# Substitution by substitution: a minibinder for a HicB antitoxin

The target is a bacterial HicB family antitoxin from a type II toxin-antitoxin system.

Target sequence: MSTYRCKVLIEWDATDNVWVTTVPALDGLSTFGDTRDEAIAQTREAIAGYLEALAKEGLPAPARDATVELLELEVATA

Starting binder sequence: DRLENLKKRVLDKVKKILSSKKPLTPKLREDLSQLYDKVKKAKSDQQVGRAVAKFFQDSKDDDDNAKRAFALIIQAQ

Predicted complex (target, then binder):
Amino acid sequence: MSTYRCKVLIEWDATDNVWVTTVPALDGLSTFGDTRDEAIAQTREAIAGYLEALAKEGLPAPARDATVELLELEVATA
Amino acid sequence: DRLENLKKRVLDKVKKILSSKKPLTPKLREDLSQLYDKVKKAKSDQQVGRAVAKFFQDSKDDDDNAKRAFALIIQAQ
């Protein structure tokens, strides 16, 4: 048994009233849910299904996770 | 145009999957056709991503061809 670890961005979509996830390392793989917990569960299923399909096709998964950061900046304004 | 290039990559991949000789179930063909229509009408990268996510949620329990289609579409993005 092995585990896969990667960064997941989660954000609220106020237009459609859903939680949306994006997985930068997996070509922007995205899913959603009505609750935060549901969106996370759908993301686990999507990642697992994607990696399973790649393995069955003999296609490589990304070698490393995405390099992403969130920055906080202070900017002077008029 | 980044959106139009994204839509083209996804739409071309969906067409290729639908035209392949692999025997797709009628349900998977319908799910792929609905994905095609939603992506064609999409007005943002976010709407394209939502359509692909909906396709996965609708088709994930069908068979290995559904998971394969999902992976190929994700890679085309």
């Amino acid at each position: 048994m092995s585990t896969y670890r990667c960064k997941v961005l989660i954000e609220w979509d106020a237009t459609d009233n859903v939680w949306v996830t994006t997985v930068p390392a997996l070509d922007g793989l995205s899913t959603f849910g009505d609750t935060r917990d549901e969106a996370i569960a759908q993301t686990r299923e999507a990642i697992a299904g994607y990696l399973e399909a790649l393995a069955k096709e003999g296609l490589p998964a990304p070698a490393r996770d995405a390099t992403v950061e969130l920055l906080e900046l202070e900017v002077a304004t008029a | 145009d980044r959106l139009e290039n994204l839509k083209k990559r996804v739409l071309d991949k969906v067409k290729k999957i639908l035209s392949s000789k692999k025997p797709l179930t009628p349900k998977l063909r319908e799910d792929l056709s609905q994905l095609y229509d939603k992506v064609k009408k999409a007005k943002s990268d976010q709407q394209v991503g939502r359509a692909v996510a909906k396709f996965f949620q609708d088709s994930k329990d069908d068979d290995d061809n559904a998971k394969r289609a999902f992976a190929l579409i994700i890679q085309a993005q």

All structures and binding effects here are computed rather than measured, and the predictions may be mistaken.

## A53G and Q75H

What do glycine at binder position 53 and histidine at 75 do to the starting design?

Result: The modelled interface deteriorates. The binder's A53, in helix 3, rests against target T31 and F32, while its Q75, in helix 4, lies against target Y50. The variant cannot be placed reliably. Glycine may cost both packing and helix stability, but either substitution could be responsible. The start remains the working design.

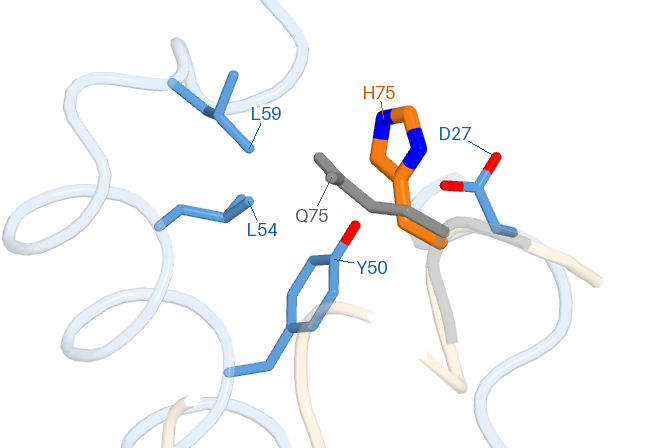
Q75H near target Y50 and L54, with the old side chain gray, the new one orange and target residues blue. Only one of the repeated predictions is pictured each time, with dashes for its possible hydrogen bonds; the discussion ignores those that don't recur across predictions.

## F56L and Q57N

How does helix 3 respond when two neighbours become smaller?

Result: The modelled interface deteriorates sharply. Binder F56 covers target E45 and A46, and binder Q57 hydrogen-bonds to target T31 and the F32 backbone. No dependable binding geometry emerges for the variant, perhaps because leucine covers less surface or asparagine falls short of those partners.

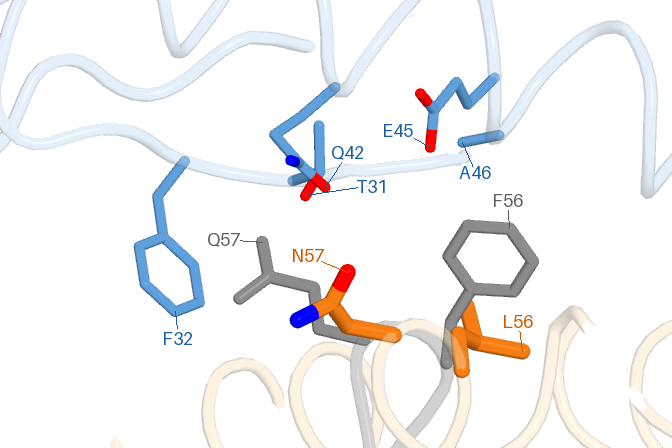
F56L and Q57N beside target T31, F32, Q42, E45 and A46.

## R50Y and Q57L

What if two polar binder side chains become more hydrophobic?

Result: There is a large deterioration in the modelled interface. Binder R50 forms salt bridges with target D13 and D16, which neutral tyrosine cannot reproduce. Leucine likewise lacks the hydrogen-bonding amide of binder Q57. Either loss could matter, though the variant's position is too uncertain to tell.

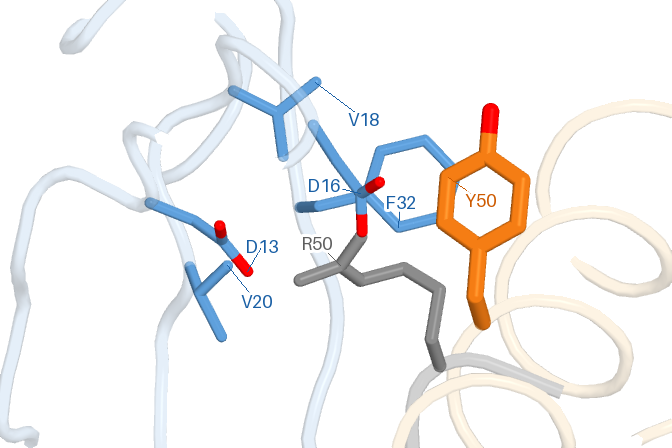
R50Y near target D13, D16 and F32.

## R68N and F70L

How do asparagine and leucine fare in helix 4?

Result: The modelled interface deteriorates severely. Binder R68 pairs with target E57, and binder F70 sits on target L29 and A46. The substitutions remove a positive charge and an aromatic ring together, and with no trustworthy placement their effects cannot be separated.

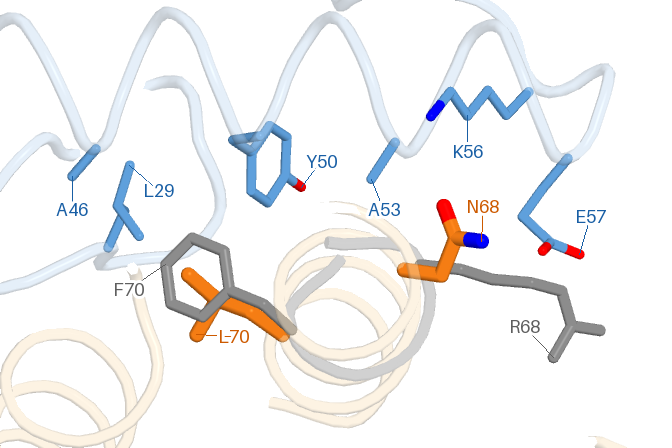
R68N and F70L with target L29, A46 and E57.

## R68V

What happens when binder R68 alone changes, this time to valine?

Result: The modelled interface deteriorates greatly. Arginine both lies against target E57 and forms a salt bridge with it, whereas the variant has no clear docking position. Valine is short, uncharged and less comfortable in a helix, so reach, charge and helix stability may all contribute.

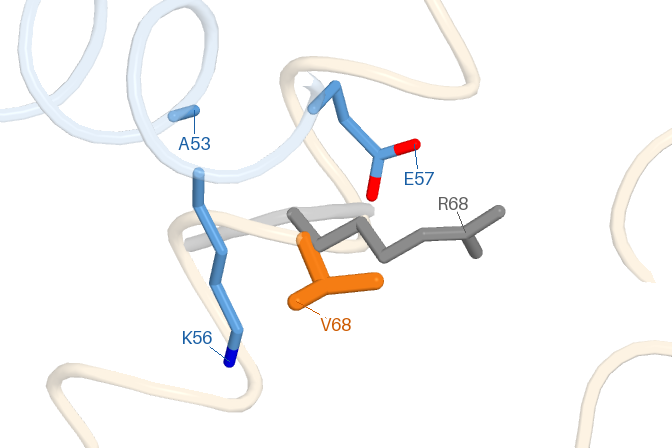
R68V opposite target A53, K56 and E57.

## K22Y

Does a tyrosine in a binder loop make a difference?

Result: The modelled interface is essentially unchanged. Binder K22 only grazes target E57, and the tyrosine finds no lasting partner. The position appears peripheral, and the working design keeps its lysine.

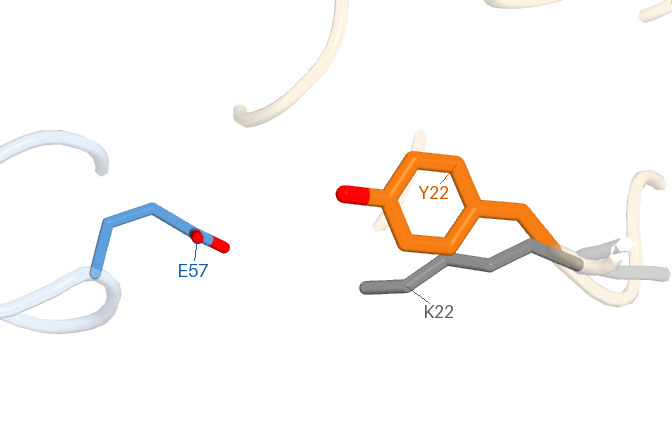
K22Y near target E57.

## Q57M and R68H

What comes of methionine at binder position 57 with histidine at 68?

Result: A steep deterioration of the modelled interface follows. The variant's contacts are uncertain, but methionine cannot reproduce glutamine's hydrogen bonds to target T31 and F32. Histidine, shorter than arginine and mostly neutral, is probably a poorer partner for target E57.

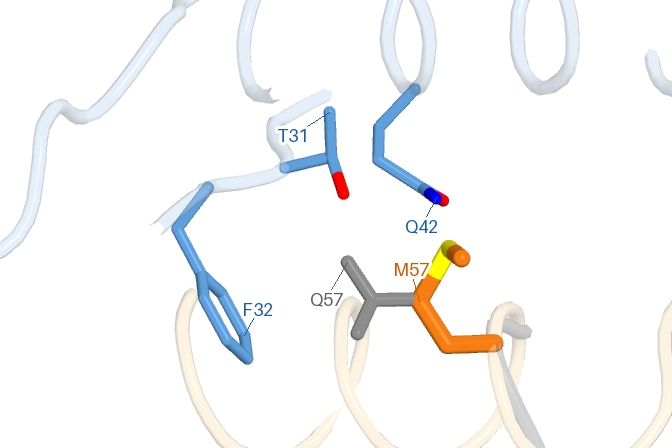
Q57M, with the variant laid onto the earlier design's pose, near target T31, F32 and Q42.

## F56Y and I74V

What if the binder gains a hydroxyl at 56 and loses a carbon at 74?

Result: The modelled interface improves. Like the phenylalanine before it, binder Y56 touches target A46, but it also hydrogen-bonds to that residue's backbone. Binder V74 keeps isoleucine's contacts with target L29 and Y50. Elsewhere, binder Q46 loses its hydrogen bond to target D13.

The new backbone bond is a plausible source of the gain, although neither substitution is tested alone. Both enter the working design.

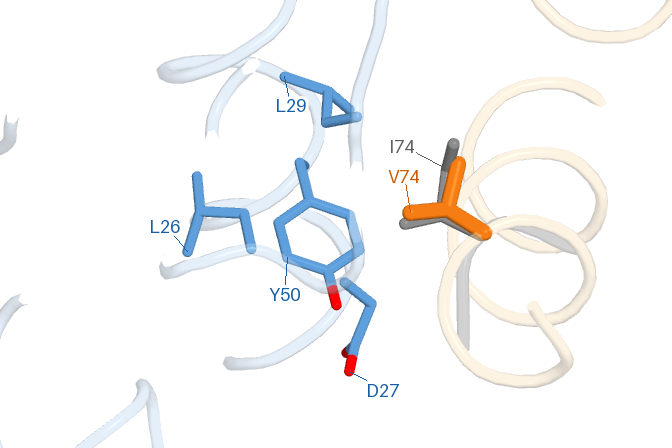
I74V beside target L29 and Y50.

## R50F and R68N

How does the new working design respond to exchanging two arginines for neutral residues?

Result: Its modelled interface deteriorates. Binder R50 pairs with target D13 and D16, and binder R68 with target E57. Neither replacement can form a salt bridge, which may explain why the variant has no well-defined position on the target.

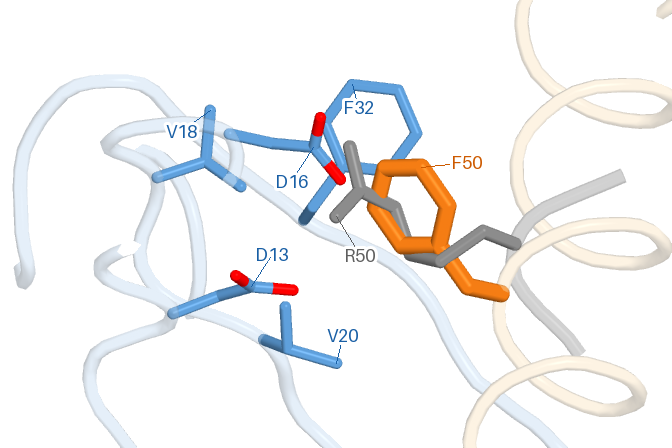
R50F near target D13, D16 and F32.

## D64I

What does isoleucine do in place of the binder's D64?

Result: The modelled interface deteriorates. Aspartate only brushes target K56, while isoleucine presses against both E52 and K56. However, binder Y56 and Q77 lose their hydrogen bonds to the backbones of target A46 and D27, respectively. The extra local packing apparently does not make up for changes elsewhere.

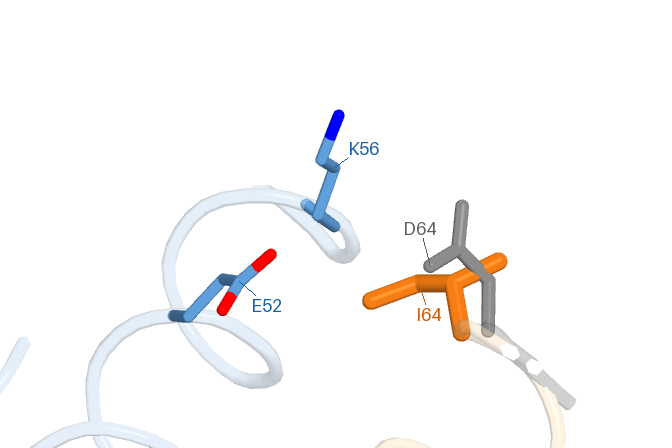
D64I beside target E52 and K56.

## R50Y and V74K

What if the binder gives up a positive charge at 50 and acquires one at 74?

Result: The modelled interface deteriorates heavily, and no reliable arrangement emerges. Tyrosine cannot replace the salt bridges to target D13 and D16. Lysine brings a charge to where valine meets target L29 and Y50, a likely mismatch with that hydrophobic surface.

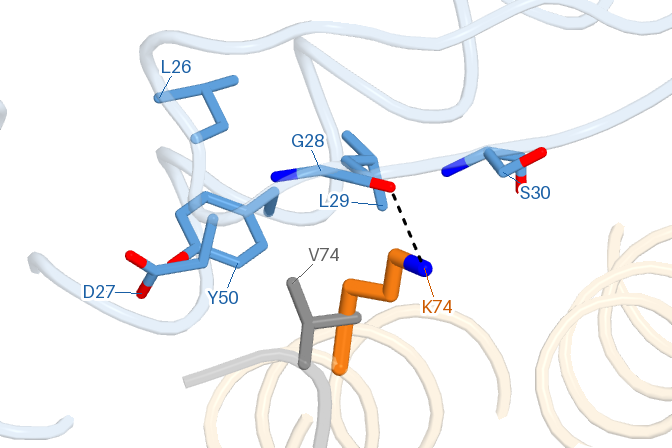
V74K near target D27, L29 and Y50.

## D64L and F70Y

How does helix 4 take a leucine at 64 and a tyrosine at 70?

Result: The deterioration of the modelled interface is large. Binder D64 makes only glancing contact with target K56, while binder F70 rests on target L29. A hydroxyl could be costly to bury there, but the variant's placement is unresolved and the loss of aspartate may also contribute.

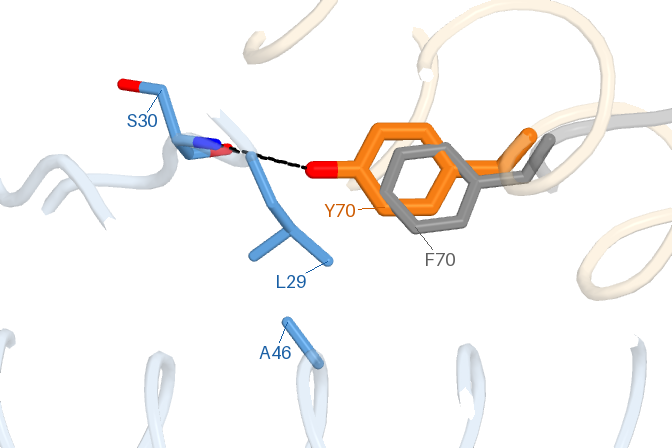
F70Y near target L29, S30 and A46.

## D64A

What about a small, helix-friendly alanine at binder position 64?

Result: The modelled interface deteriorates. The light touch on target K56 disappears, as does the bond from binder Y56 to the target A46 backbone. Since both small and bulky nonpolar replacements fall behind, aspartate's charge or polarity may matter more than its sparse contact suggests.

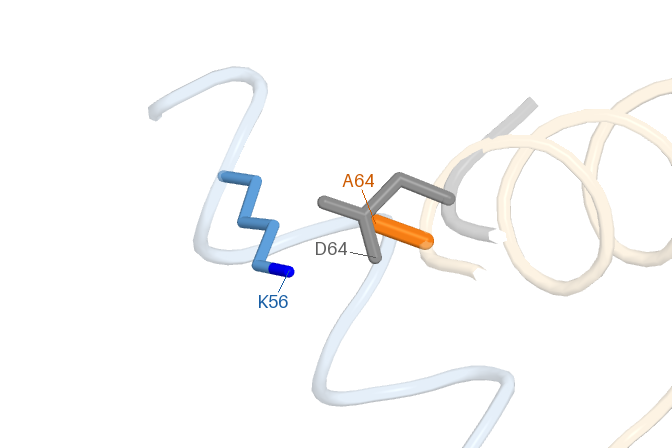
D64A near target K56.

## Q46N and A71M

What follows from shortening the binder's side chain at 46 and lengthening the one at 71?

Result: The modelled interface improves greatly. Binder A71 reaches only target Y50, but methionine spans target Y50, A53 and L54. Binder N46 just brushes target D13, where glutamine had no stable contact. Binder Q57 gains packing against target Q42, and binder K67 against target G49 and E52. Some contacts go, including the hydrogen bonds from binder Y56 to target A46 and from binder K60 to target Q42.

Fuller coverage of a hydrophobic patch is a reasonable explanation, but the credit belongs to the pair. The working design takes both.

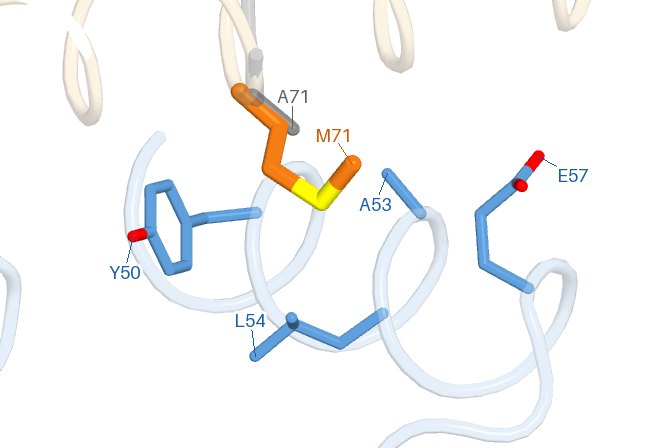
A71M beside target Y50, A53 and L54.

## A53N and M71W

How do larger side chains fare at binder positions 53 and 71?

Result: The modelled interface deteriorates drastically, leaving the binder without a convincing placement. Its A53 lies against target T31 and F32, where asparagine may be too large or polar. Rigid tryptophan may also fit target Y50, A53 and L54 less readily than flexible methionine.

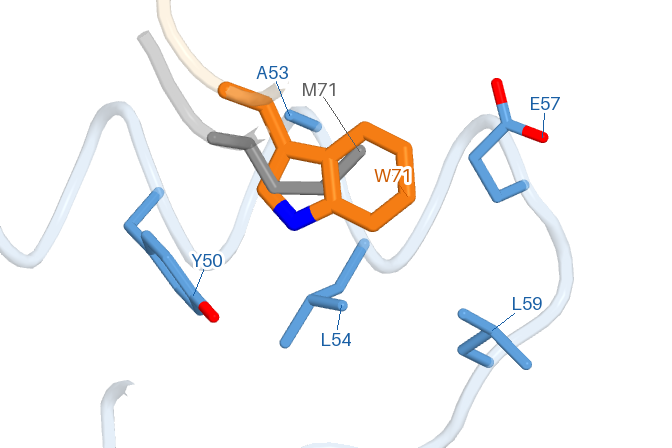
M71W near target Y50, A53 and L54.

## Q57M and Q75R

What if two binder glutamines become methionine and arginine?

Result: The modelled interface deteriorates. Binder R75 keeps the contact with target Y50 and adds L54. Binder M57 still touches target Q42, but gives up both the packing against target F32 and the hydrogen bond to its backbone. That loss may outweigh the gains, which include a restored bond from binder Q77 to the target D27 backbone.

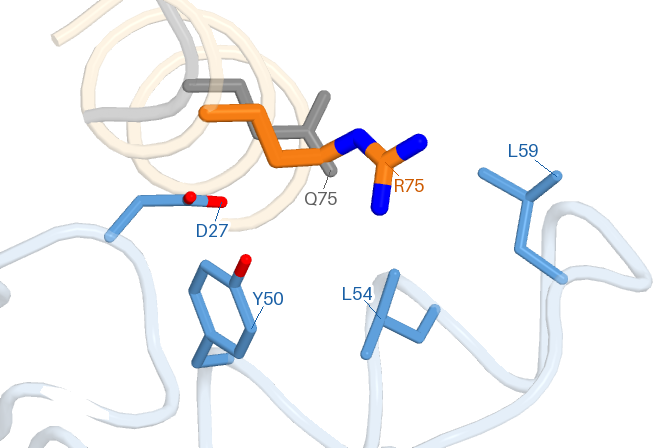
Q75R beside target Y50 and L54.

## Q57P and M71I

What do proline in helix 3 and isoleucine in helix 4 bring?

Result: They bring a severe deterioration of the modelled interface. Proline cannot supply glutamine's bond to the target F32 backbone and tends to disrupt helices. Branched isoleucine may not reach across target Y50, A53 and L54 as methionine does. The variant cannot be positioned well enough to check either idea.

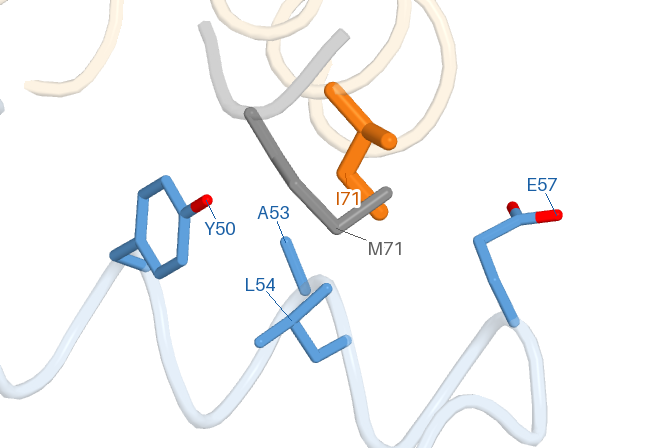
M71I near target Y50, A53 and L54.

## Q57R

How does arginine compare with glutamine at binder position 57?

Result: With arginine, the modelled interface improves. It preserves the hydrogen bond to the target F32 backbone and the packing against F32 and Q42, and adds a hydrogen bond to Q42. Elsewhere, binder N46 bonds to target D13, binder Q77 bonds to the target D27 backbone, and binder Y56 meets target G49.

A long side chain tipped with hydrogen-bond donors appears to suit this site. Here the gain traces to a single substitution, which joins the working design.

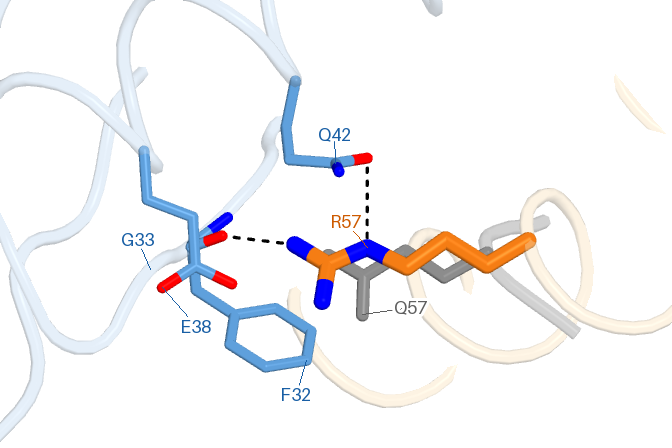
Q57R among target F32, G33, E38 and Q42.

## R57H and M71A

What happens with histidine at binder position 57 and a return to alanine at 71?

Result: The modelled interface deteriorates sharply. Histidine touches target F32 but loses arginine's hydrogen bonds to F32 and Q42. Alanine retains target Y50 but no longer reaches target A53 or L54. Shorter reach at both positions probably contributes, and the working design keeps R57 and M71.

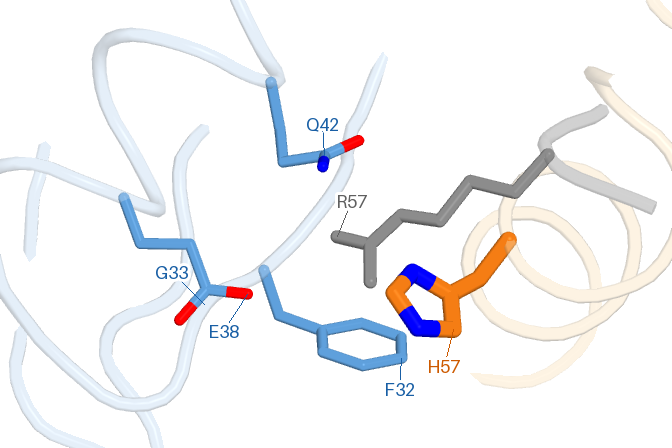
R57H near target F32 and Q42.

## The resulting design

The best design overall carries Q46N, F56Y, Q57R, A71M and I74V. Its modelled interface is greatly improved over the start and is predicted with confidence.

Final binder sequence: DRLENLKKRVLDKVKKILSSKKPLTPKLREDLSQLYDKVKKAKSDNQVGRAVAKFYRDSKDDDDNAKRAFMLIVQAQ

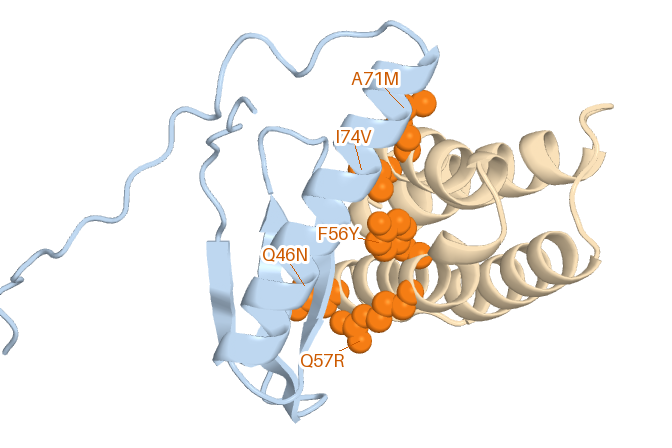
The whole final complex, with the target pale blue, the binder pale orange and side chains that differ from the start as orange spheres.

## What this target wants from a binder

Along binder helix 3, the predictions favor a mix of packing and polar contacts. A small alanine at 53 fits against target F32, and tyrosine at 56 covers target E45, A46 and G49 while hydrogen-bonding to E45. Position 57 does best with arginine, a long donor that reaches target Q42 and the F32 backbone. Binder N46 and R50 meet the target's acidic D13 and D16, respectively.

Along helix 4, they favor hydrophobic coverage: phenylalanine at 70 on target L29 and A46, flexible methionine at 71 across target Y50, A53 and L54, and valine at 74 on target L29 and Y50. Complementary charges lie alongside, pairing binder D64 with target K56, binder K67 with target E52 and binder R68 with target E57.

Single substitutions argue most directly against nonpolar residues at binder position 64 and valine at 68. Paired substitutions suggest, less certainly, avoiding the loss of arginine at 50, short or nonpolar side chains at 57, replacements for alanine at 53 or phenylalanine at 70, small, branched or very bulky residues at 71, and a positive charge at 74.